# Fitting a nanobody to a Pseudomonas DUF4398 protein

A helical surface that mixes hydrophobic side chains with amides and charges poses a double problem: a binder must cover the nonpolar patches while leaving the polar groups with partners or water. The target here was such a surface on a DUF4398 domain-containing protein from Pseudomonas, and the binder was a nanobody. All structures and binding effects, however plausible, were computed rather than measured.

Target sequence, possibly a single domain: MNIQRITSRARFSVGTLVIAAALSACAGAPIPDQQVSLSKDVVNRAVSAEAPQYAPLEMQAAQDKMFLIERALGEKNYPQARLLAEQIEVDANLAERKARTLK

Starting nanobody: EVQLVESGGGLVQPGGSLRLSCTTSTSLSNILYMGWYRQAPGKQRELVASILKDGKTNYADSMKGRFTISRDNARNTVFLEMNNLTTEDTAVYYCNAWVRQRSGIVLNYWGQGTQVTVSS

In silico complex, binder last:
């Protein structure tokens, strides 16, 4: 009784957890419109703060990723587009802070 | 695609003056930042002057008082007036612009450069 119950519960429990995790992983990733819009705003703010002058490496990194976002969105690779948007925010925020400090 | 075209470079004697022009294929209202950069042989590219969309200007310390950046929005053109040139100003001068696209993406563009040679 316990062996059958343990085996059945273990198989169902493992199967249930795998199915639940797979369903969560298989849920369609949303279009990251807000994150992409925020990343554009952060870059815009960094440029307006003269970051191209004071933080050129960080601005180049942000621009390179903006090209990659366009490709990711066109390929409907929304997890990649979201990741790139988050990385752009890091680069552009750093660039803006450097520009404000070095002025 | 945005195009930047520099002109006005050339050969000038020390103490002379040149005015560089950078004409853009897009309205200057789309440009958040324009800069003039230069690169002498064997050196890294360096900022000369910049102008923001709101008209705020900035100059590298060594160019202050000799160089003036300005723009003409009607002609989509940014200028660099260079006075009291010395041989140390010899370089290729590049126009740079950070342009907001209709999508909201900001892209960086460079011109092909114009040679300025100051020789005694």
């Amino acid at each position: 009784m316990n062996i059958q119950r343990i085996t059945s519960r273990a198989r169902f429990s493992v199967g249930t957890l795998v199915i639940a995790a797979a369903l969560s992983a298989c849920a369609g990733a949303p279009i990251p419109d807000q994150q992409v819009s925020l990343s554009k705003d952060v870059v815009n703010r960094a440029v307006s703060a003269e970051a191209p002058q004071y933080a050129p490496l960080e601005m180049q990194a942000a621009q390179d990723k903006m090209f990659l976002i366009e490709r990711a969105l066109g390929e409907k690779n929304y997890p990649q587009a979201r990741l790139l948007a988050e990385q752009i925010e890091v680069d552009a925020n750093l660039a803006e802070r450097k520009a404000r400090t070095l002025k | 695609e945005v195009q930047l075209v520099e002109s006005g470079g050339g050969l000038v004697q020390p103490g002379g003056s040149l005015r560089l022009s950078c004409t853009t294929s897009t309205s200057l209202s789309n440009i958040l930042y324009m800069g003039w950069y230069r690169q002498a042989p064997g050196k890294q590219r360096e900022l000369v002057a910049s102008i923001l969309k709101d008209g705020k200007t900035n100059y590298a310390d060594s160019m202050k008082g000799r160089f003036t950046i300005s723009r003409d929005n009607a002609r989509n053109t940014v200028f660099l007036e260079m006075n009291n040139l010395t041989t140390e100003d010899t370089a290729v001068y590049y126009c740079n612009a950070w342009v907001r696209q209709r999508s909201g993406i900001v892209l960086n563009y460079w011109g092909q450069g114009t040679q300025v040679t100051v020789s005694s």

Residues are numbered sequentially along each chain, without an antibody scheme. Substitutions were always in the nanobody, and each design was built on the running best and compared with it.

## The polar edges and CDR3

Design 1 made K56R/N108E. In CDR2, K56 had formed a salt bridge with target E50 while lying near target K103; in CDR3, N108 had packed against target Q63 and hydrogen-bonded to it through the backbone. Predicted binding was essentially unchanged, and the starting design stayed. R56 traded the salt bridge for a hydrogen bond to the backbone of target S48, while E108 kept the backbone bond, which needs no particular side chain.

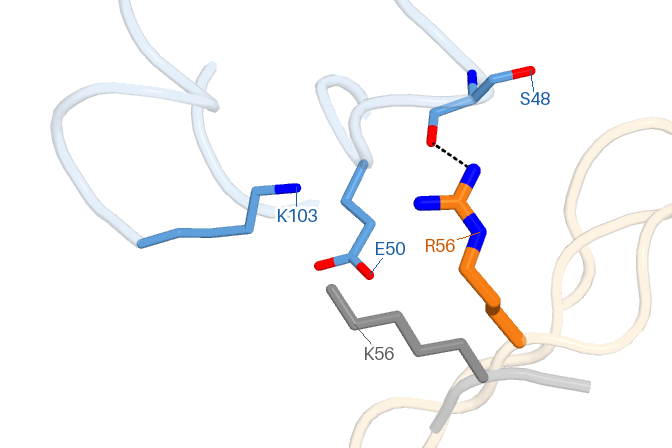
K56R beside target S48, E50 and K103, with the old side chain gray, the new one orange and target residues blue. Each close-up shows one of several predicted models, with close polar atoms joined by dashes; the description keeps to bonds found in a majority of the models.

Design 2, V106I/L107G, changed CDR3 residues that had rested on target V43 and F67, respectively. It was more likely to bind, by the model, and became the running best. The longer I106 reached target N44 as well as V43, while G107 only grazed Q63. Added packing or a more flexible backbone could each have helped.

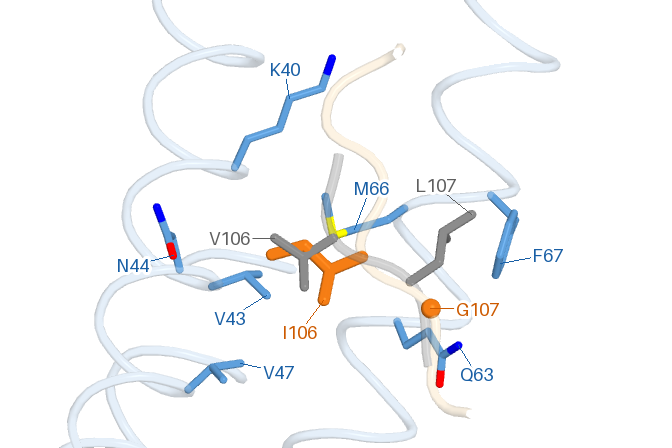
V106I/L107G near target V43, N44, Q63 and F67.

## The central patch and its flanks

In design 3, Y33V/N108L replaced a CDR1 tyrosine lying on target V47 and P52 and an asparagine that now only brushed Q60 and Q63. Predicted binding was far weaker. No reliable pose emerged, but valine probably could not cover the hydrophobic patch as the ring had, and leucine may have suited the glutamines poorly.

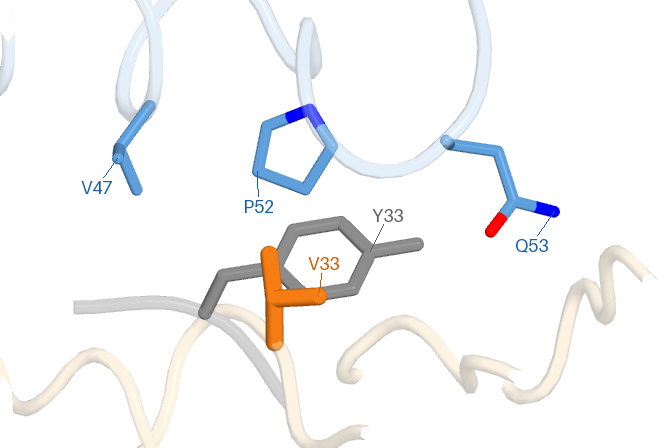
Y33V beside target V47, P52 and Q53.

Design 4 introduced I105V/I106V, where I105 had packed against target M66, F67 and E70, and I106 against V43 and N44. The model rated it less likely to bind. Its placement was uncertain, though removing a carbon from each side chain plausibly loosened the packing.

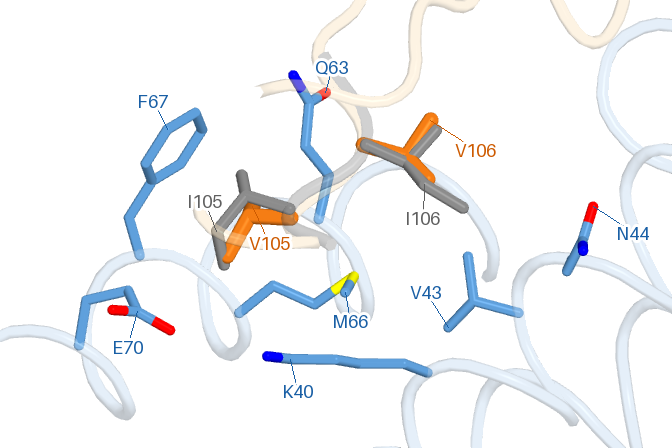
I105V/I106V laid onto the earlier design's pose, near target V43, N44, M66, F67 and E70.

Design 5 carried L32W alone, at a CDR1 leucine seated on target N44 and V47. Predicted binding fell sharply. The model found no dependable pose, perhaps because the indole was too large for this spot against the helix.

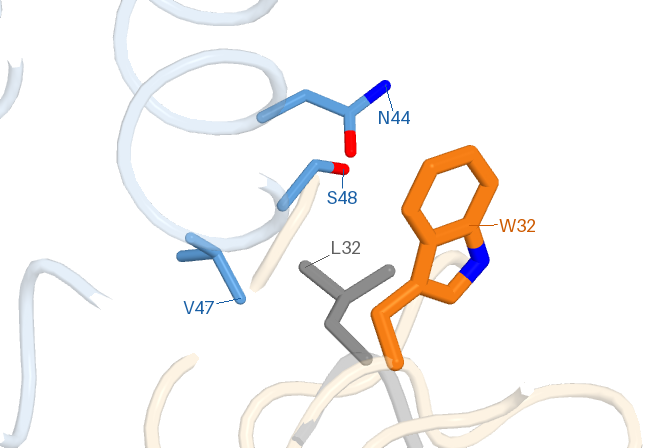
L32W beside target N44, V47 and S48.

Design 6 combined L52A/S103P. In CDR2, L52 had lain against target S48 and E50; in CDR3, the backbone of S103 had hydrogen-bonded to target K40. Predicted binding was weaker, and the pose was unresolved. Alanine offers little packing surface and proline restricts the backbone, so either could have been responsible.

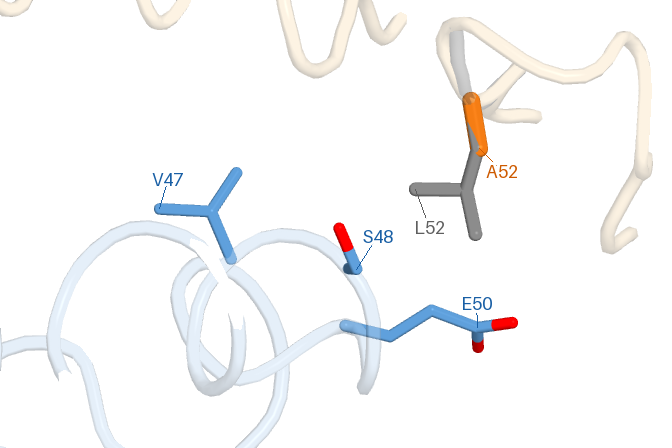
L52A laid onto the earlier design's pose, near target V47, S48 and E50.

## CDR3 and CDR1 against the helices

Design 7 made the single substitution I105F, at the isoleucine touching target M66, F67 and E70. It was far more likely to bind, by the model, and became the running best. The ring gave up F67 but spanned V36, K40, M66, I69 and E70, and binder S103 gained a hydrogen bond to E70. Phenylalanine apparently filled a broad hollow bordered by hydrophobic residues and the nonpolar stems of charged ones.

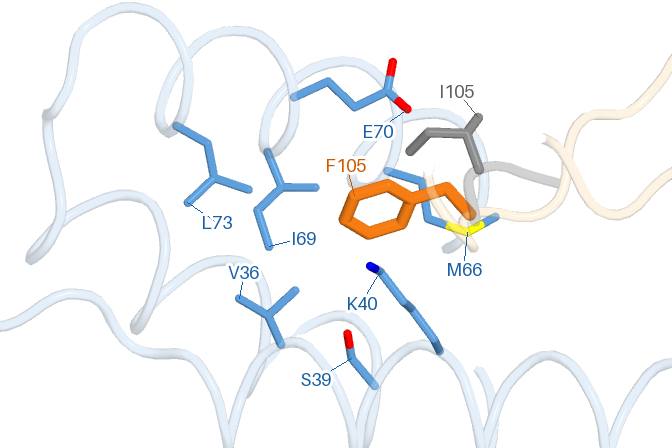
I105F among target V36, K40, M66, I69 and E70.

Design 8, L32I/I106Y, altered the leucine on target N44 and V47 and the isoleucine on V43 and N44. Predicted binding was much weaker. I32 retained only V47, Y106 merely skimmed V43 and M66, and binder N58 lost its hydrogen bonds to target Q53 and Y54. That distant loss suggested that poorly fitting shapes had shifted the nanobody.

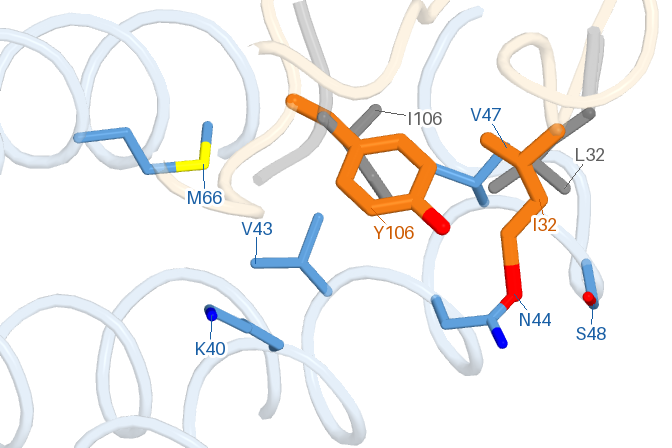
L32I/I106Y near target V43, N44, V47 and M66.

Design 9 changed only that leucine on target N44 and V47, with L32Y. By the model, it was less likely to bind. Y32 kept N44 but left V47, while binder Y33 also lost V47 and binder L52 lost S48. The ring probably pushed its neighbors off the helix.

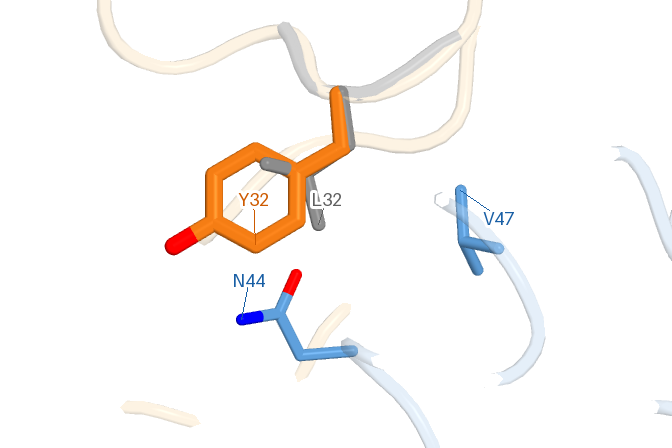
L32Y beside target N44 and V47.

In design 10, W98F/R100V replaced a CDR3 tryptophan spread across target V47, P52, M59 and Q63, and an arginine in faint contact with N44. Predicted binding weakened greatly. F98 no longer reached Q63 and V100 made no lasting contact, although the backbone of binder I106 gained a hydrogen bond to Q63. The smaller ring, the missing arginine or both may have caused the decline.

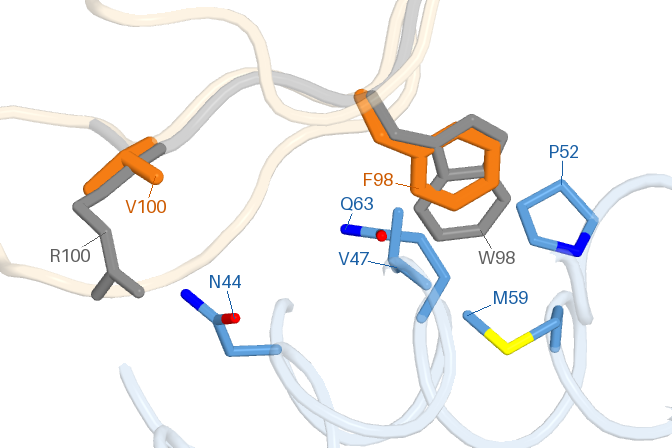
W98F/R100V near target N44, V47, P52, M59 and Q63.

Design 11 made L32F/S103F, at the leucine on target N44 and V47 and the serine hydrogen-bonded to K40 and E70. The model judged it far less likely to bind and could not place it with confidence. Crowding at position 32 would fit the other aromatics tried there, but F103 also removed a hydroxyl from a charged neighborhood.

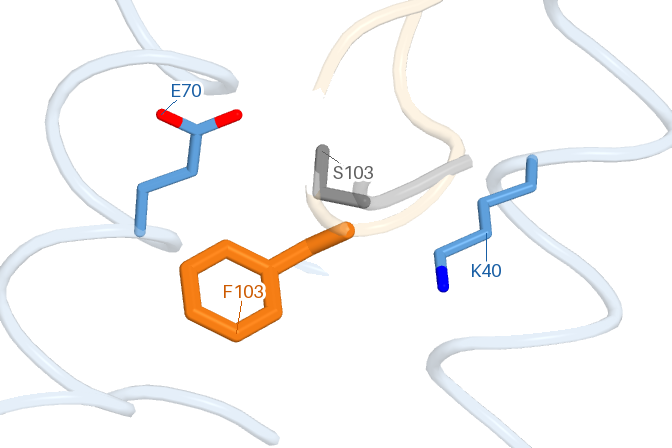
S103F beside target K40 and E70.

Design 12, F105L/N108S, changed the ring spanning target V36, K40, M66, I69 and E70 and the asparagine then bonded to Q63 through both backbone and side chain. Predicted binding was far weaker. L105 fell short of V36, and S108 kept its packing and backbone bond but lost the side-chain bond. Both shorter residues seemed to lack reach, and their effects could not be separated.

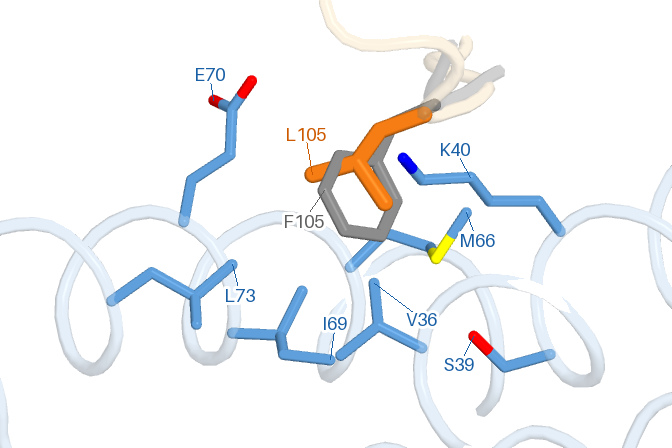
F105L among target V36, K40, M66, I69 and E70.

## CDR2 and the contacts along CDR3

Design 13 introduced M34V/N58S. M34 in CDR1 had made no steady contact with the target, whereas N58 in CDR2 had hydrogen-bonded to target Q53 and Y54. Predicted binding was stronger, and this became the running best. S58 bonded to target E50 instead, and binder Y33 gained a hydrogen bond to Q53. The rearranged polar network may have helped, though V34, still away from the target, could have acted through the shape of CDR1.

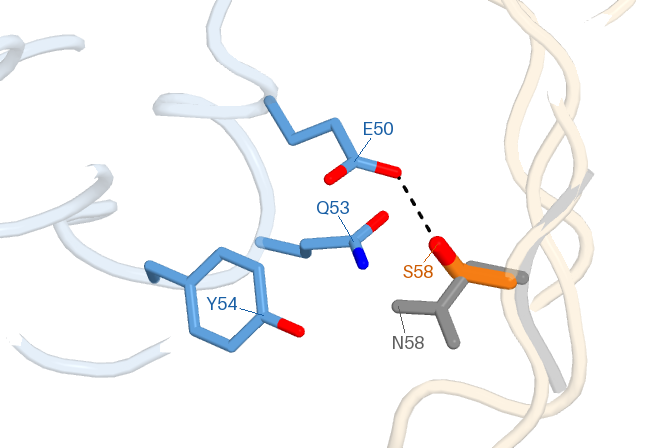
N58S near target E50, Q53 and Y54.

Design 14 carried N108H, at an asparagine now simply packed against target Q63. It was much less likely to bind, by the model. H108 still touched Q63, but binder Y33 lost its bond to Q53. The imidazole may have nudged the pose, although the contacts did not fully explain so large a drop.

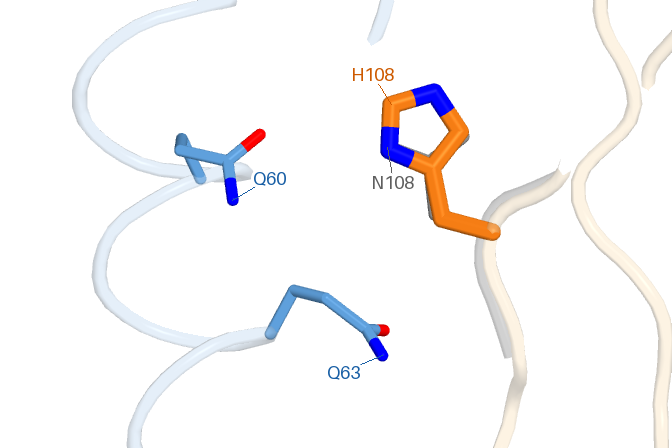
N108H beside target Q60 and Q63.

Design 15 paired L52H/F105L, changing the leucine on target S48 and E50 and the ring lying between V36 and I69. Predicted binding dropped steeply. No trustworthy pose was obtained, but packing may have suffered at both ends of the interface.

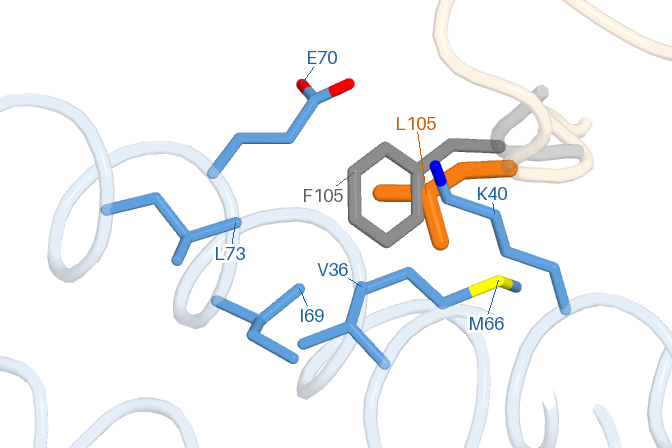
F105L laid onto the earlier design's pose, near target V36, K40, M66, I69 and E70.

Design 16, L52Q/K56D, replaced that same leucine on target S48 and E50 and the lysine salt-bridged to E50. Predicted binding was far weaker. Q52 hydrogen-bonded to E50 and the backbone of S48, while D56 had no stable contact. The new bonds probably cost as much in lost water as they returned, and aspartate may have been repelled by E50.

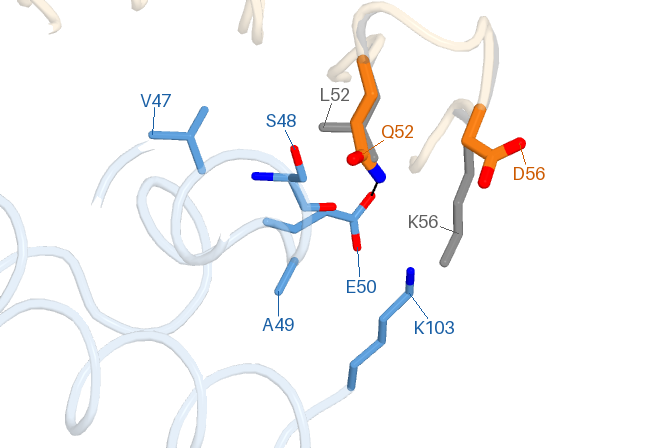
L52Q/K56D near target S48, E50 and K103.

## What the surface asks of a binder

The best overall was design 13, which carried M34V/N58S/I105F/V106I/L107G. Its modelled interface was confident, and its predicted binding was far stronger than that of the starting nanobody.

Final sequence: EVQLVESGGGLVQPGGSLRLSCTTSTSLSNILYVGWYRQAPGKQRELVASILKDGKTSYADSMKGRFTISRDNARNTVFLEMNNLTTEDTAVYYCNAWVRQRSGFIGNYWGQGTQVTVSS

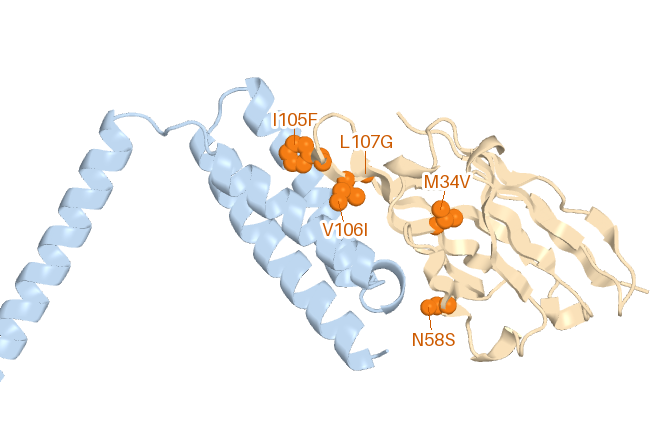
The final complex, with the target pale blue, the binder pale orange and side chains that differ from the start shown as orange spheres.

The predictions most clearly favored phenylalanine at binder position 105, covering target V36, M66 and I69, and leucine at 32, against target N44 and V47. With less certainty, because the substitutions came in pairs, they favored binder Y33 and W98 over target V47 and P52, I106 on V43, and L52 beside S48.

At the polar edges, the predictions favored small polar residues at binder positions 58 and 103, with lysine or arginine at 56 near target E50. Asparagine at 108 suited target Q63, though glutamate was tolerated alongside K56R. They argued against aromatic bulk at 32, histidine at 108 and, more tentatively, an acid at 56 or any shrinking of the side chains that covered the hydrophobic patches.